# Recognizing a helical surface: a minibinder against a UVR domain-containing protein

The surface considered here is built almost entirely from helices. It belongs to a UVR domain-containing protein from Verrucomicrobiota, and the sequence shown may be only one domain of it. The binder covers two stretches of this target. One, near the start of the chain, offers Tyr5, Ala8, Met9 and Leu12, with Arg11 among them and Gly15 and Ser16 at its end. The other, later in the chain, mixes a nonpolar patch (Leu70, Ala71 and Val74) with many charges: Arg75 and Arg89 are basic, while Glu78, Glu79, Glu82 and Glu86 are acidic. Lys44 lies nearby.

The structures and the outcomes are all computed; no laboratory affinity measurement supports them, and whether any of these designs binds is unknown.

Target sequence: MKSAYELAMERLQKGSPSVVLTAEQKAQLAEVDSSFNAKIAERKIFLSDQIKKAAASGKFDEVESLEKQLAADVRRLEEDCENKKENLRASWSTEN

The binder is a minibinder of 93 residues, and three of its helices meet the target.

Starting binder sequence: SGEARAAKEAAQRADILDILQVFRNYLLELPGLSELQKGRVEGIIEKIDSIRGKINKISVKEAYRLLNSVADQIESAKKKIAAEKAEAAAASS

In silico complex, binder last:
């Protein structure tokens, strides 16, 4: 049987089925996702390389610092992505 | 009539609040989250709580729009968490 979460998703779609987004709006959100995913991937590659070099050199306090930096940078980029998407959604539903 | 519309809108707001509570419970019950994943989930919970706090100050249409935005964020977070767990499992092999 369906979970409470799945049933709630169905209730949401039933209550608000057709006002969601145009194809252009969906494309704009996908472009924001794609842009930030690329930034996140670049950051992961760069810092992972730095972490490998520090570990090979036995600089384990530097490894810890770099791992914390990577986690913080990814979290910030994900928050920025969600904020940008929310700003787009709000612009489509502007209230005067 | 205006009384009928007000009653319908009150029922819609109650339904939205119930869905938000289900989403909130789902997020709180997610197991085995990294610190990054916990932060992501906590951010969505904060948005849920913000919508709940203003449910009577916004239109029903806006409340549904925000609820759909939360639903999208939860589905996106689920996909990211699954990919991150798969990546972590591969790295340990």
């Amino acid at each position: 049987m369906k979970s409470a979460y799945e049933l709630a998703m169905e209730r949401l779609q039933k209550g608000s089925p057709s006002v969601v987004l145009t194809a252009e709006q969906k494309a704009q959100l996908a472009e924001v996702d794609s842009s930030f995913n690329a930034k996140i991937a670049e950051r992961k590659i760069f810092l992972s390389d730095q972490i490998k070099k520090a570990a090979a050199s036995g600089k384990f306090d530097e490894v810890e610092s770099l791992e914390k930096q990577l986690a913080a940078d990814v979290r910030r980029l994900e928050e920025d992505c969600e904020n940008k998407k929310e700003n787009l959604r709000a612009s489509w539903s502007t209230e005067n | 009539s205006g009384e009928a519309r007000a009653a319908k809108e009150a029922a819609q707001r109650a339904d939205i609040l119930d869905i938000l509570q289900v989403f909130r419970n789902y997020l709180l019950e997610l197991p085995g989250l990294s610190e990054l994943q916990k932060g992501r989930v906590e951010g969505i919970i904060e948005k849920i709580d913000s919508i709940r706090g203003k449910i009577n100050k916004i239109s029903v249409k806006e409340a549904y729009r925000l609820l759909n935005s939360v639903a999208d964020q939860i589905e996106s977070a689920k996909k990211k968490i699954a990919a991150e767990k798969a990546e972590a499992a591969a790295a340990s092999s």

In the starting model, binder helix 1 lies along the early stretch of the target. Its Ile19, Val22, Phe23 and Tyr26 meet nonpolar residues and Tyr5, while its Asp15 and Asp18 pair with the target's Arg11. Binder helix 2 places Leu36 against Val74 and Arg75, and its basic residues Arg40 and Lys47 pair with Glu78 and Glu86. Binder helix 3 touches both stretches, with Tyr64, Leu67 and Asn68 around Leu12 and with Arg65, Ser69, Asp72 and Gln73 among the charged residues.

Each step below changes one binder residue in the working design, which is the best design so far. A substitution is carried forward only if it is predicted to improve binding.

## Step 1: arginine 65 to glutamine

With arginine 65 to glutamine, the binder is expected to bind about as tightly as before, so the working design stays as it is. Arg65 is on binder helix 3, where its positive charge forms a salt bridge with the target's Glu86. Glutamine has no charge to offer Glu86, and in the model it hydrogen-bonds to the target's Ser93 instead. One polar contact replaces another, which may be why the predicted balance hardly moves.

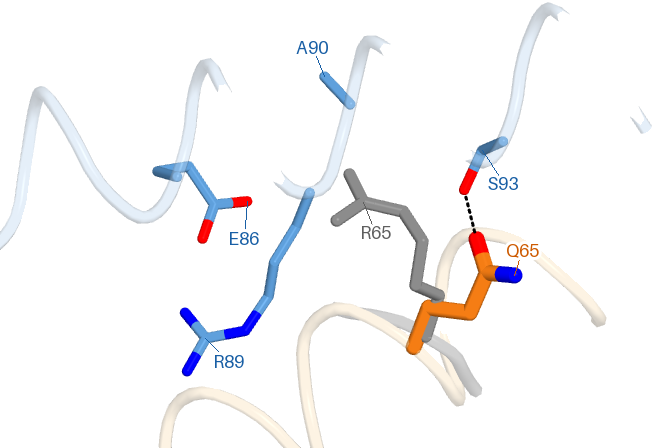
Arginine 65 to glutamine, with target residues Glu86, Arg89, Ala90 and Ser93; the old side chain is gray, the new one orange and the target blue. In every panel, a dashed line is a polar contact in that particular model; the text goes by what most predictions agree on, which may be fewer bonds.

## Step 2: aspartate 15 to glutamate

Introduced into this binder, aspartate 15 to glutamate is predicted to be a neutral change for binding, and it is not carried forward. Residue 15 is on binder helix 1, facing the target's Arg11. Aspartate forms a salt bridge there, and so does glutamate, which has the same charge on a side chain one carbon longer. The contact is kept in kind, and that fits the unchanged prediction.

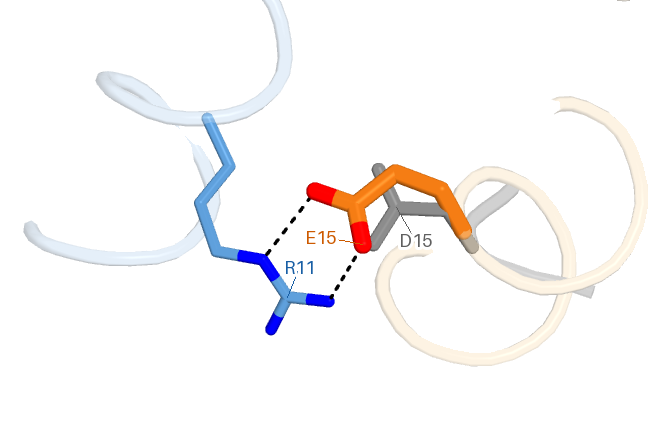
Aspartate 15 to glutamate, shown with target residue Arg11.

## Step 3: glutamate 62 to tyrosine

For the variant with glutamate 62 to tyrosine, the predicted target affinity is similar to that of the working design, which is kept. Glu62, on binder helix 3, has only a slight contact with the target's Ser93. Tyrosine is larger and aromatic, yet it does no more than graze Glu86. Elsewhere in the model, the binder's Ser69 loses its hydrogen bond to Glu86. Neither side chain is much engaged with the target, so position 62 probably has little influence on the predicted binding.

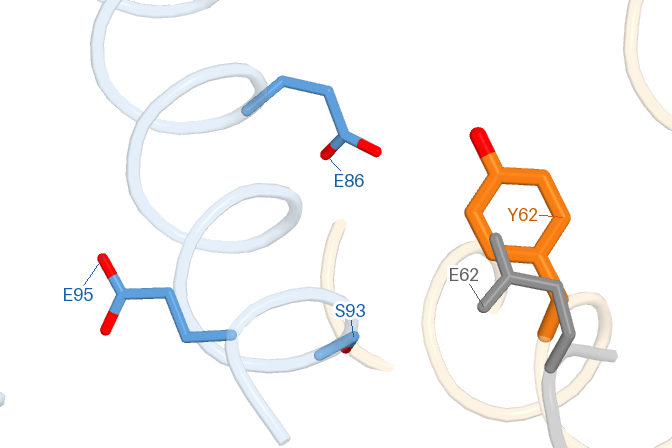
Glutamate 62 to tyrosine, shown with target residues Glu86, Ser93 and Glu95.

## Step 4: leucine 36 to lysine

With leucine 36 to lysine, the binder is expected to bind less tightly, and the working design keeps its leucine. Leu36 is on binder helix 2, lying against the target's Val74 and the side chain of Arg75. Lysine gives up both of these contacts, and its positive charge ends up near another one, the target's Lys44. The likely cost is a nonpolar contact exchanged for a repulsive one.

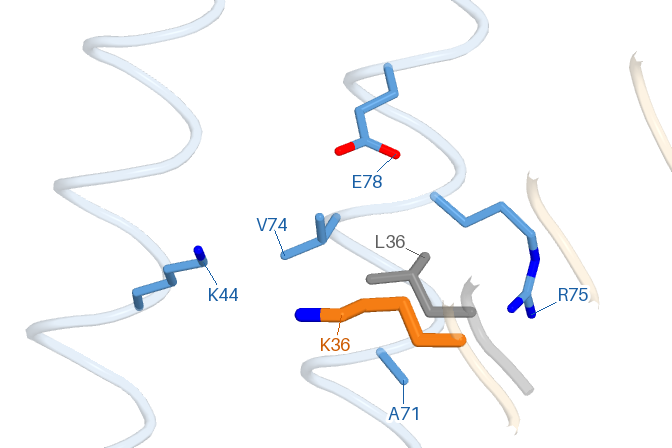
Leucine 36 to lysine, shown with target residues Lys44, Ala71, Val74, Arg75 and Glu78.

## Step 5: leucine 36 to isoleucine

Introduced into this binder, leucine 36 to isoleucine is predicted to be an improvement for binding, and it is carried forward. The two side chains have the same atoms in a different arrangement, with isoleucine branching closer to the backbone. In the model, Ile36 lies against the target's Leu70, Ala71 and Val74, where leucine had met Val74 and Arg75. On the same binder helix, Glu46 now forms a salt bridge with Arg75, though it also comes close to the like-charged Glu79. The fuller nonpolar contact at position 36 is a plausible source of the gain, but the new salt bridge may contribute.

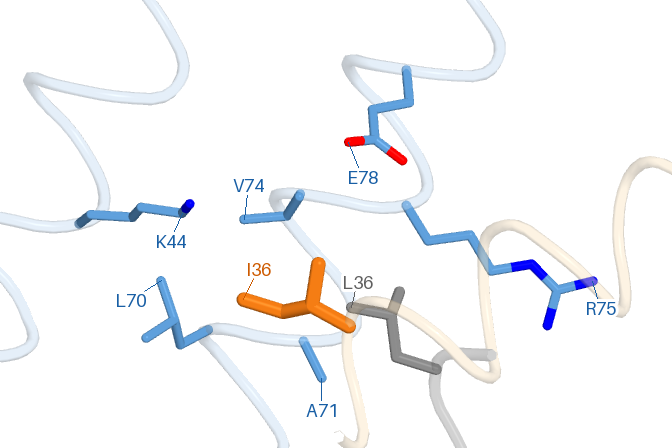
Leucine 36 to isoleucine, shown with target residues Lys44, Leu70, Ala71, Val74, Arg75 and Glu78.

## Step 6: glutamate 42 to alanine

For the variant with glutamate 42 to alanine, the predicted target affinity is similar to that of the working design, which stays unchanged. Glu42 is on binder helix 2 and forms a salt bridge with the target's Arg75. Alanine is small and uncharged, and makes only marginal contact with that arginine. The loss looks costly on paper, but Glu46 also pairs with Arg75 in the working design, and this may be enough to cover for it.

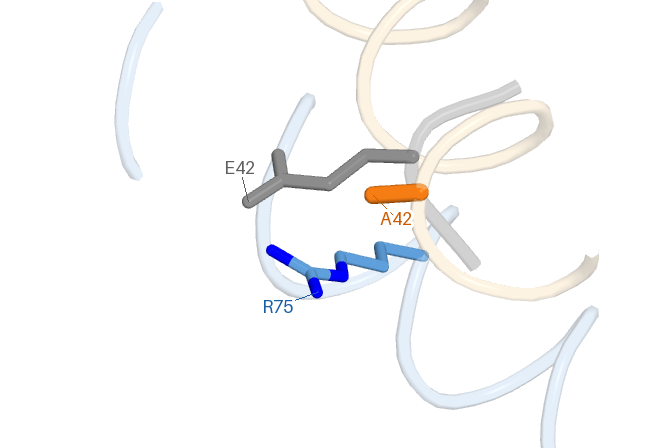
Glutamate 42 to alanine, shown with target residue Arg75.

## Step 7: tyrosine 26 to serine

With tyrosine 26 to serine, the binder is expected to bind about as tightly as before, and tyrosine is retained. Tyr26 is on binder helix 1, against the target's Tyr5. Serine is far smaller and has no ring, but still touches Tyr5. Around it, the binder's Glu75 moves against Tyr5 as well, and its Lys80 forms a salt bridge with Glu78. These added contacts may make up for the lost aromatic surface.

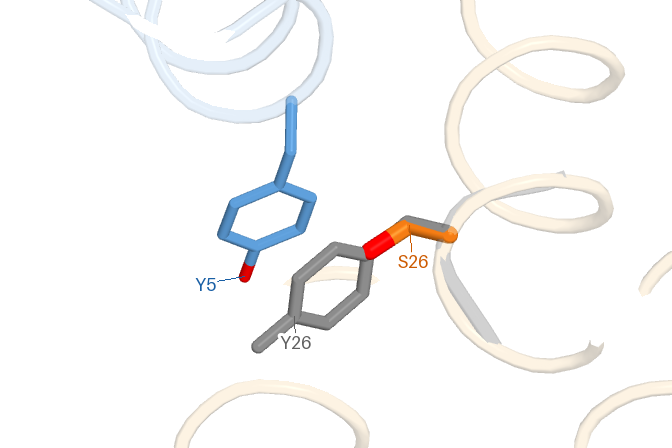
Tyrosine 26 to serine, shown with target residue Tyr5.

## Step 8: isoleucine 36 to glutamate

Introduced into this binder, isoleucine 36 to glutamate is predicted to be a severe setback for binding, and it is dropped. Ile36 sits against the target's Leu70, Ala71 and Val74. Glutamate keeps only the contact with Val74, and its negative charge lies near that of Glu78. A charged side chain is poorly suited to a nonpolar patch, and here it also faces a target residue of the same charge.

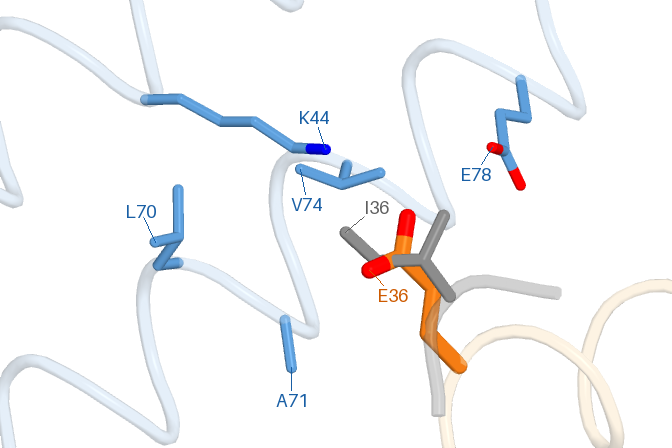
Isoleucine 36 to glutamate, shown with target residues Lys44, Leu70, Ala71, Val74 and Glu78.

## Step 9: tyrosine 26 to arginine

For the variant with tyrosine 26 to arginine, the predicted target affinity is similar to that of the working design, which is kept. This is the helix 1 position facing the target's Tyr5. Arginine is long and positively charged, but it too lies against Tyr5, and the binder's Glu75 joins it there. The contact with Tyr5 survives the change in chemistry, which may be why the prediction does not shift.

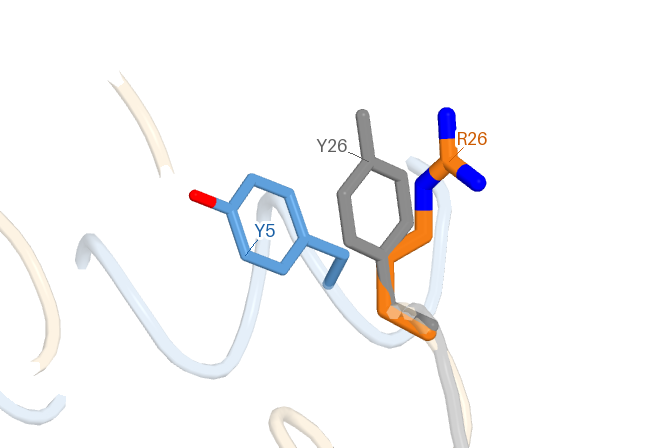
Tyrosine 26 to arginine, shown with target residue Tyr5.

## Step 10: alanine 71 to lysine

With alanine 71 to lysine, the binder is expected to bind about as tightly as before, so alanine remains. Ala71 is on binder helix 3 and touches the target's Met9. Lysine reaches further, contacting Leu12 as well as Met9, and the binder's Glu75 also comes against Met9. More contact does not bring a better prediction here. One possible reason is that lysine's charge finds no partner among these nonpolar residues, which would offset what its longer chain gains.

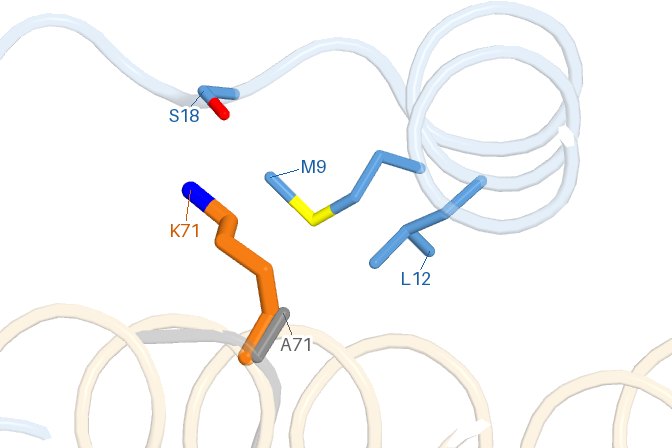
Alanine 71 to lysine, shown with target residues Met9, Leu12 and Ser18.

## Step 11: glutamine 73 to lysine

Introduced into this binder, glutamine 73 to lysine is predicted to be a severe setback for binding, and glutamine is kept. Gln73 is on binder helix 3, lying against the target's Glu82. Lysine forms a salt bridge with that same glutamate, which by itself should be favorable. Elsewhere, Glu46 loses its salt bridge with Arg75, along with its uneasy closeness to Glu79. That lost pairing may be part of the cost, but the contacts do not account for so large a drop.

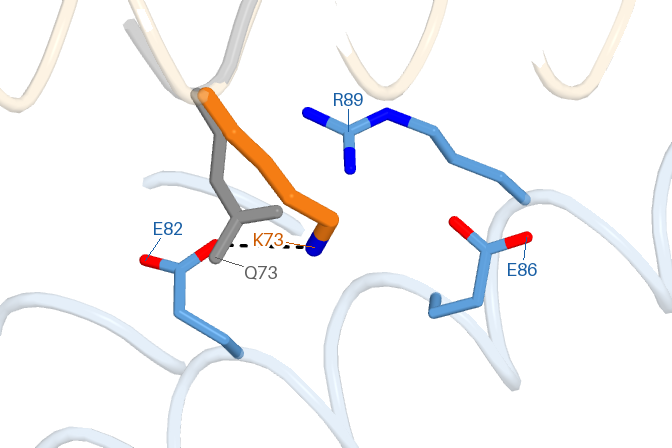
Glutamine 73 to lysine, shown with target residues Glu82, Glu86 and Arg89.

## Step 12: glutamate 35 to leucine

For the variant with glutamate 35 to leucine, the predicted target affinity is higher than that of the working design, and the substitution is carried forward. Glu35 is on binder helix 2, next to Ile36, and makes only slight contact with the target's Ala71. Leucine is nonpolar and settles against the side chain of the target's Glu67. The gain probably comes from putting a nonpolar side chain to use where a charged one was doing little.

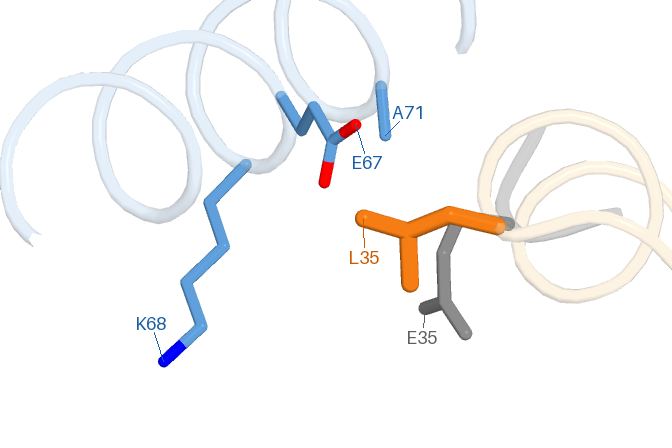
Glutamate 35 to leucine, shown with target residues Glu67, Lys68 and Ala71.

## Step 13: glutamine 73 to arginine

With glutamine 73 to arginine, the binder is expected to bind more tightly, and arginine joins the working design. Gln73 touches the target's Glu82. Arginine keeps that contact and adds a salt bridge with Glu79, while the binder's Glu46 is no longer crowded against Glu79. A positive charge between two acidic residues is a reasonable explanation. It cannot be the whole story, because lysine carries the same charge and fared far worse at this position. Lysine was tried before leucine 35 was in place, however, so the two results do not share quite the same background.

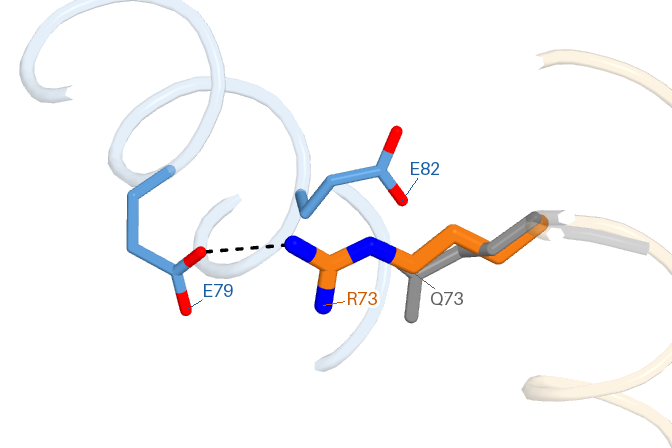
Glutamine 73 to arginine, shown with target residues Glu79 and Glu82.

## Step 14: arginine 65 to serine

Introduced into this binder, arginine 65 to serine is predicted to be a neutral change for binding, and arginine stays. Arg65 forms a salt bridge with the target's Glu86, whereas the short serine has no lasting contact with the target. Ser69 also loses its hydrogen bond to Arg89. In return, the binder's Lys47 pairs with Glu86, its Glu84 pairs with Lys44, and its Arg40 comes against Glu78. The binder has other basic residues near this acidic surface, and Lys47 in particular may stand in for the missing charge.

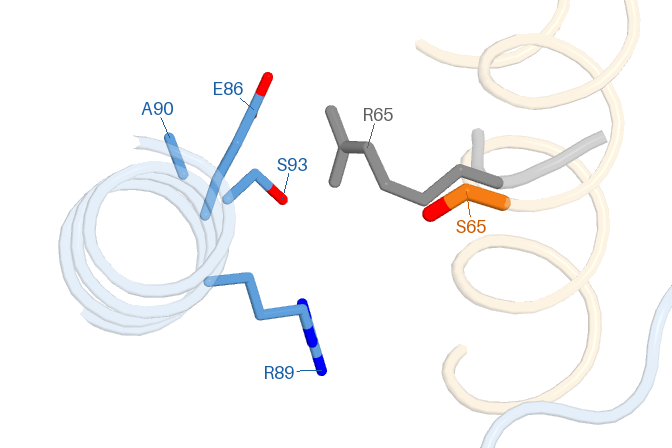
Arginine 65 to serine, shown with target residues Glu86, Arg89, Ala90 and Ser93.

## Step 15: phenylalanine 23 to leucine

For the variant with phenylalanine 23 to leucine, the predicted target affinity is similar to that of the working design, which is unchanged. Phe23 is on binder helix 1, in contact with the target's Tyr5, Ala8 and Met9. Leucine is smaller and keeps only the contact with Tyr5, while Arg40, on helix 2, comes against Glu78. Leucine is still nonpolar, which suits this part of the target, and that may be why the narrower contact carries no clear predicted penalty.

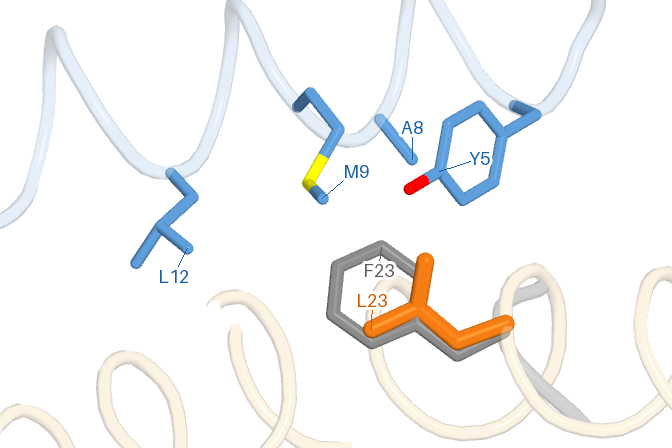
Phenylalanine 23 to leucine, shown with target residues Tyr5, Ala8, Met9 and Leu12.

## Step 16: tyrosine 26 to isoleucine

With tyrosine 26 to isoleucine, the binder is expected to bind about as tightly as before, and tyrosine is kept. Isoleucine has no ring or hydroxyl group, yet it remains against the target's Tyr5, again with Glu75 beside it. Asp18 gains a further contact with Arg11, while Ser69 loses its hydrogen bond to Arg89. As with serine and arginine, contact with Tyr5 persists, so the aromatic ring seems not to be essential here.

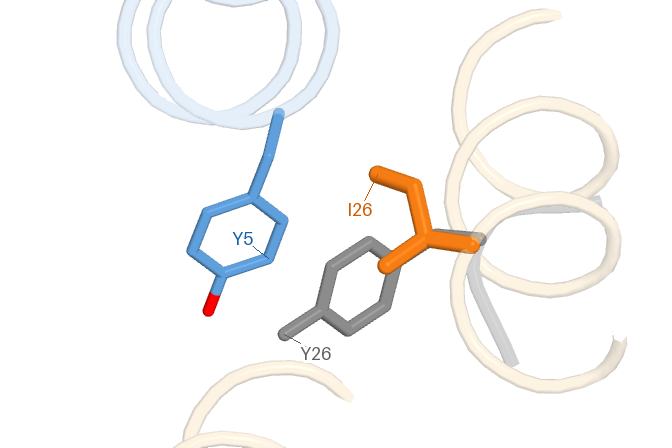
Tyrosine 26 to isoleucine, shown with target residue Tyr5.

## Step 17: tyrosine 26 to alanine

Introduced into this binder, tyrosine 26 to alanine is predicted to be a neutral change for binding, and the working design is kept. Alanine leaves very little side chain, but what remains still touches the target's Tyr5, and Glu75 again moves against the same residue. Glu75 may be filling some of the space that tyrosine leaves.

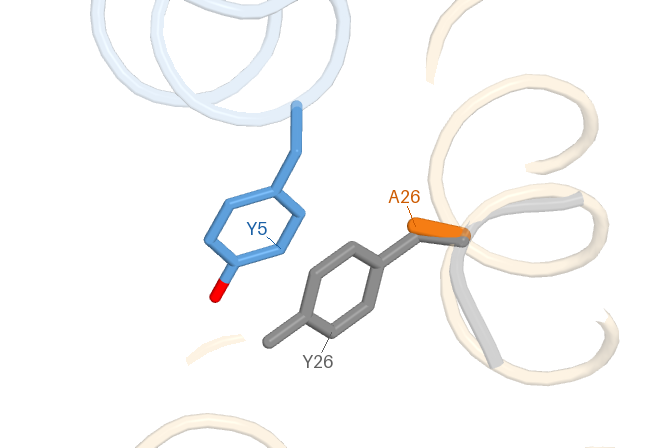
Tyrosine 26 to alanine, shown with target residue Tyr5.

## Step 18: aspartate 15 to threonine

For the variant with aspartate 15 to threonine, the predicted target affinity is similar to that of the working design, and aspartate stays. Asp15 forms a salt bridge with the target's Arg11. Threonine is uncharged and only grazes it. The binder's Asp18 also pairs with Arg11 in the working design, so the arginine may still have a partner when Asp15 is gone.

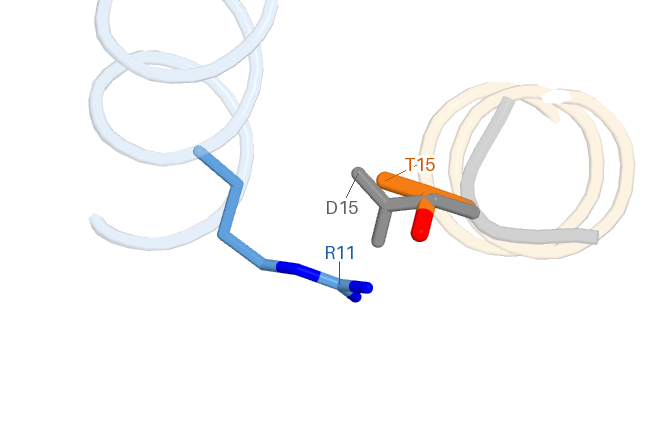
Aspartate 15 to threonine, shown with target residue Arg11.

## The final design

The best design overall is the working design reached at step 13, with leucine 35, isoleucine 36 and arginine 73. It is predicted to bind far better than the starting binder, and its modelled interface is a confident one. In this model Leu35 lies against the target's Lys68 and Ala71, next to Ile36 on Leu70, Ala71 and Val74.

Final binder sequence: SGEARAAKEAAQRADILDILQVFRNYLLELPGLSLIQKGRVEGIIEKIDSIRGKINKISVKEAYRLLNSVADRIESAKKKIAAEKAEAAAASS

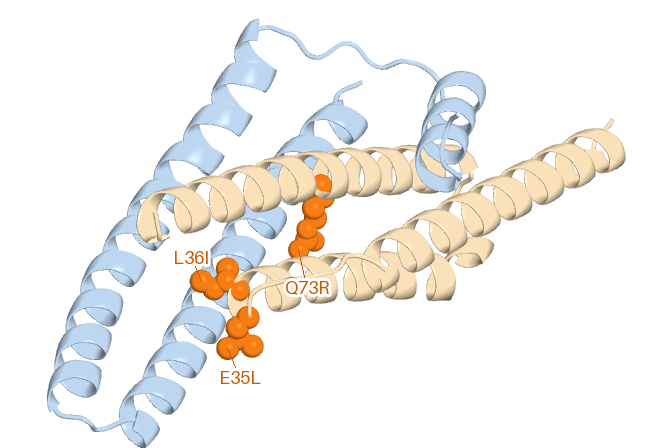
The whole final complex, with the target in pale blue, the binder in pale orange and the side chains that differ from the start as orange spheres.

## What this target wants from a binder

The predictions favor a binder whose second helix presents a nonpolar face to the patch around Leu70, Ala71 and Val74. Position 36 is the most telling: isoleucine is preferred to leucine, while lysine is worse than leucine and glutamate far worse than isoleucine. Charge of either sign is best avoided there. Beside it, position 35 favors leucine over glutamate, although no other side chain was tried.

At position 73, near Glu79 and Glu82, the predictions favor arginine over glutamine and count heavily against lysine. The lesson is narrower than "add a positive charge": arginine is the side chain to choose, and the reason lysine fails remains uncertain.

Other contacts appear more forgiving. Position 26 accepts serine, arginine, isoleucine or alanine in place of tyrosine, all of them still touching Tyr5. Position 23 accepts leucine for phenylalanine. The salt bridges from Asp15, Glu42 and Arg65 can each be lost without a clear predicted cost, perhaps because neighboring binder residues can serve the same target charges. Those losses were tried one at a time, so nothing here shows that several could be removed together. Extra reach is no guarantee of a gain either, as lysine at position 71 shows.

For a new binder, the predictions favor settling the nonpolar contact of helix 2 first, then placing arginine among the acidic residues, and keeping charged side chains away from the nonpolar patch.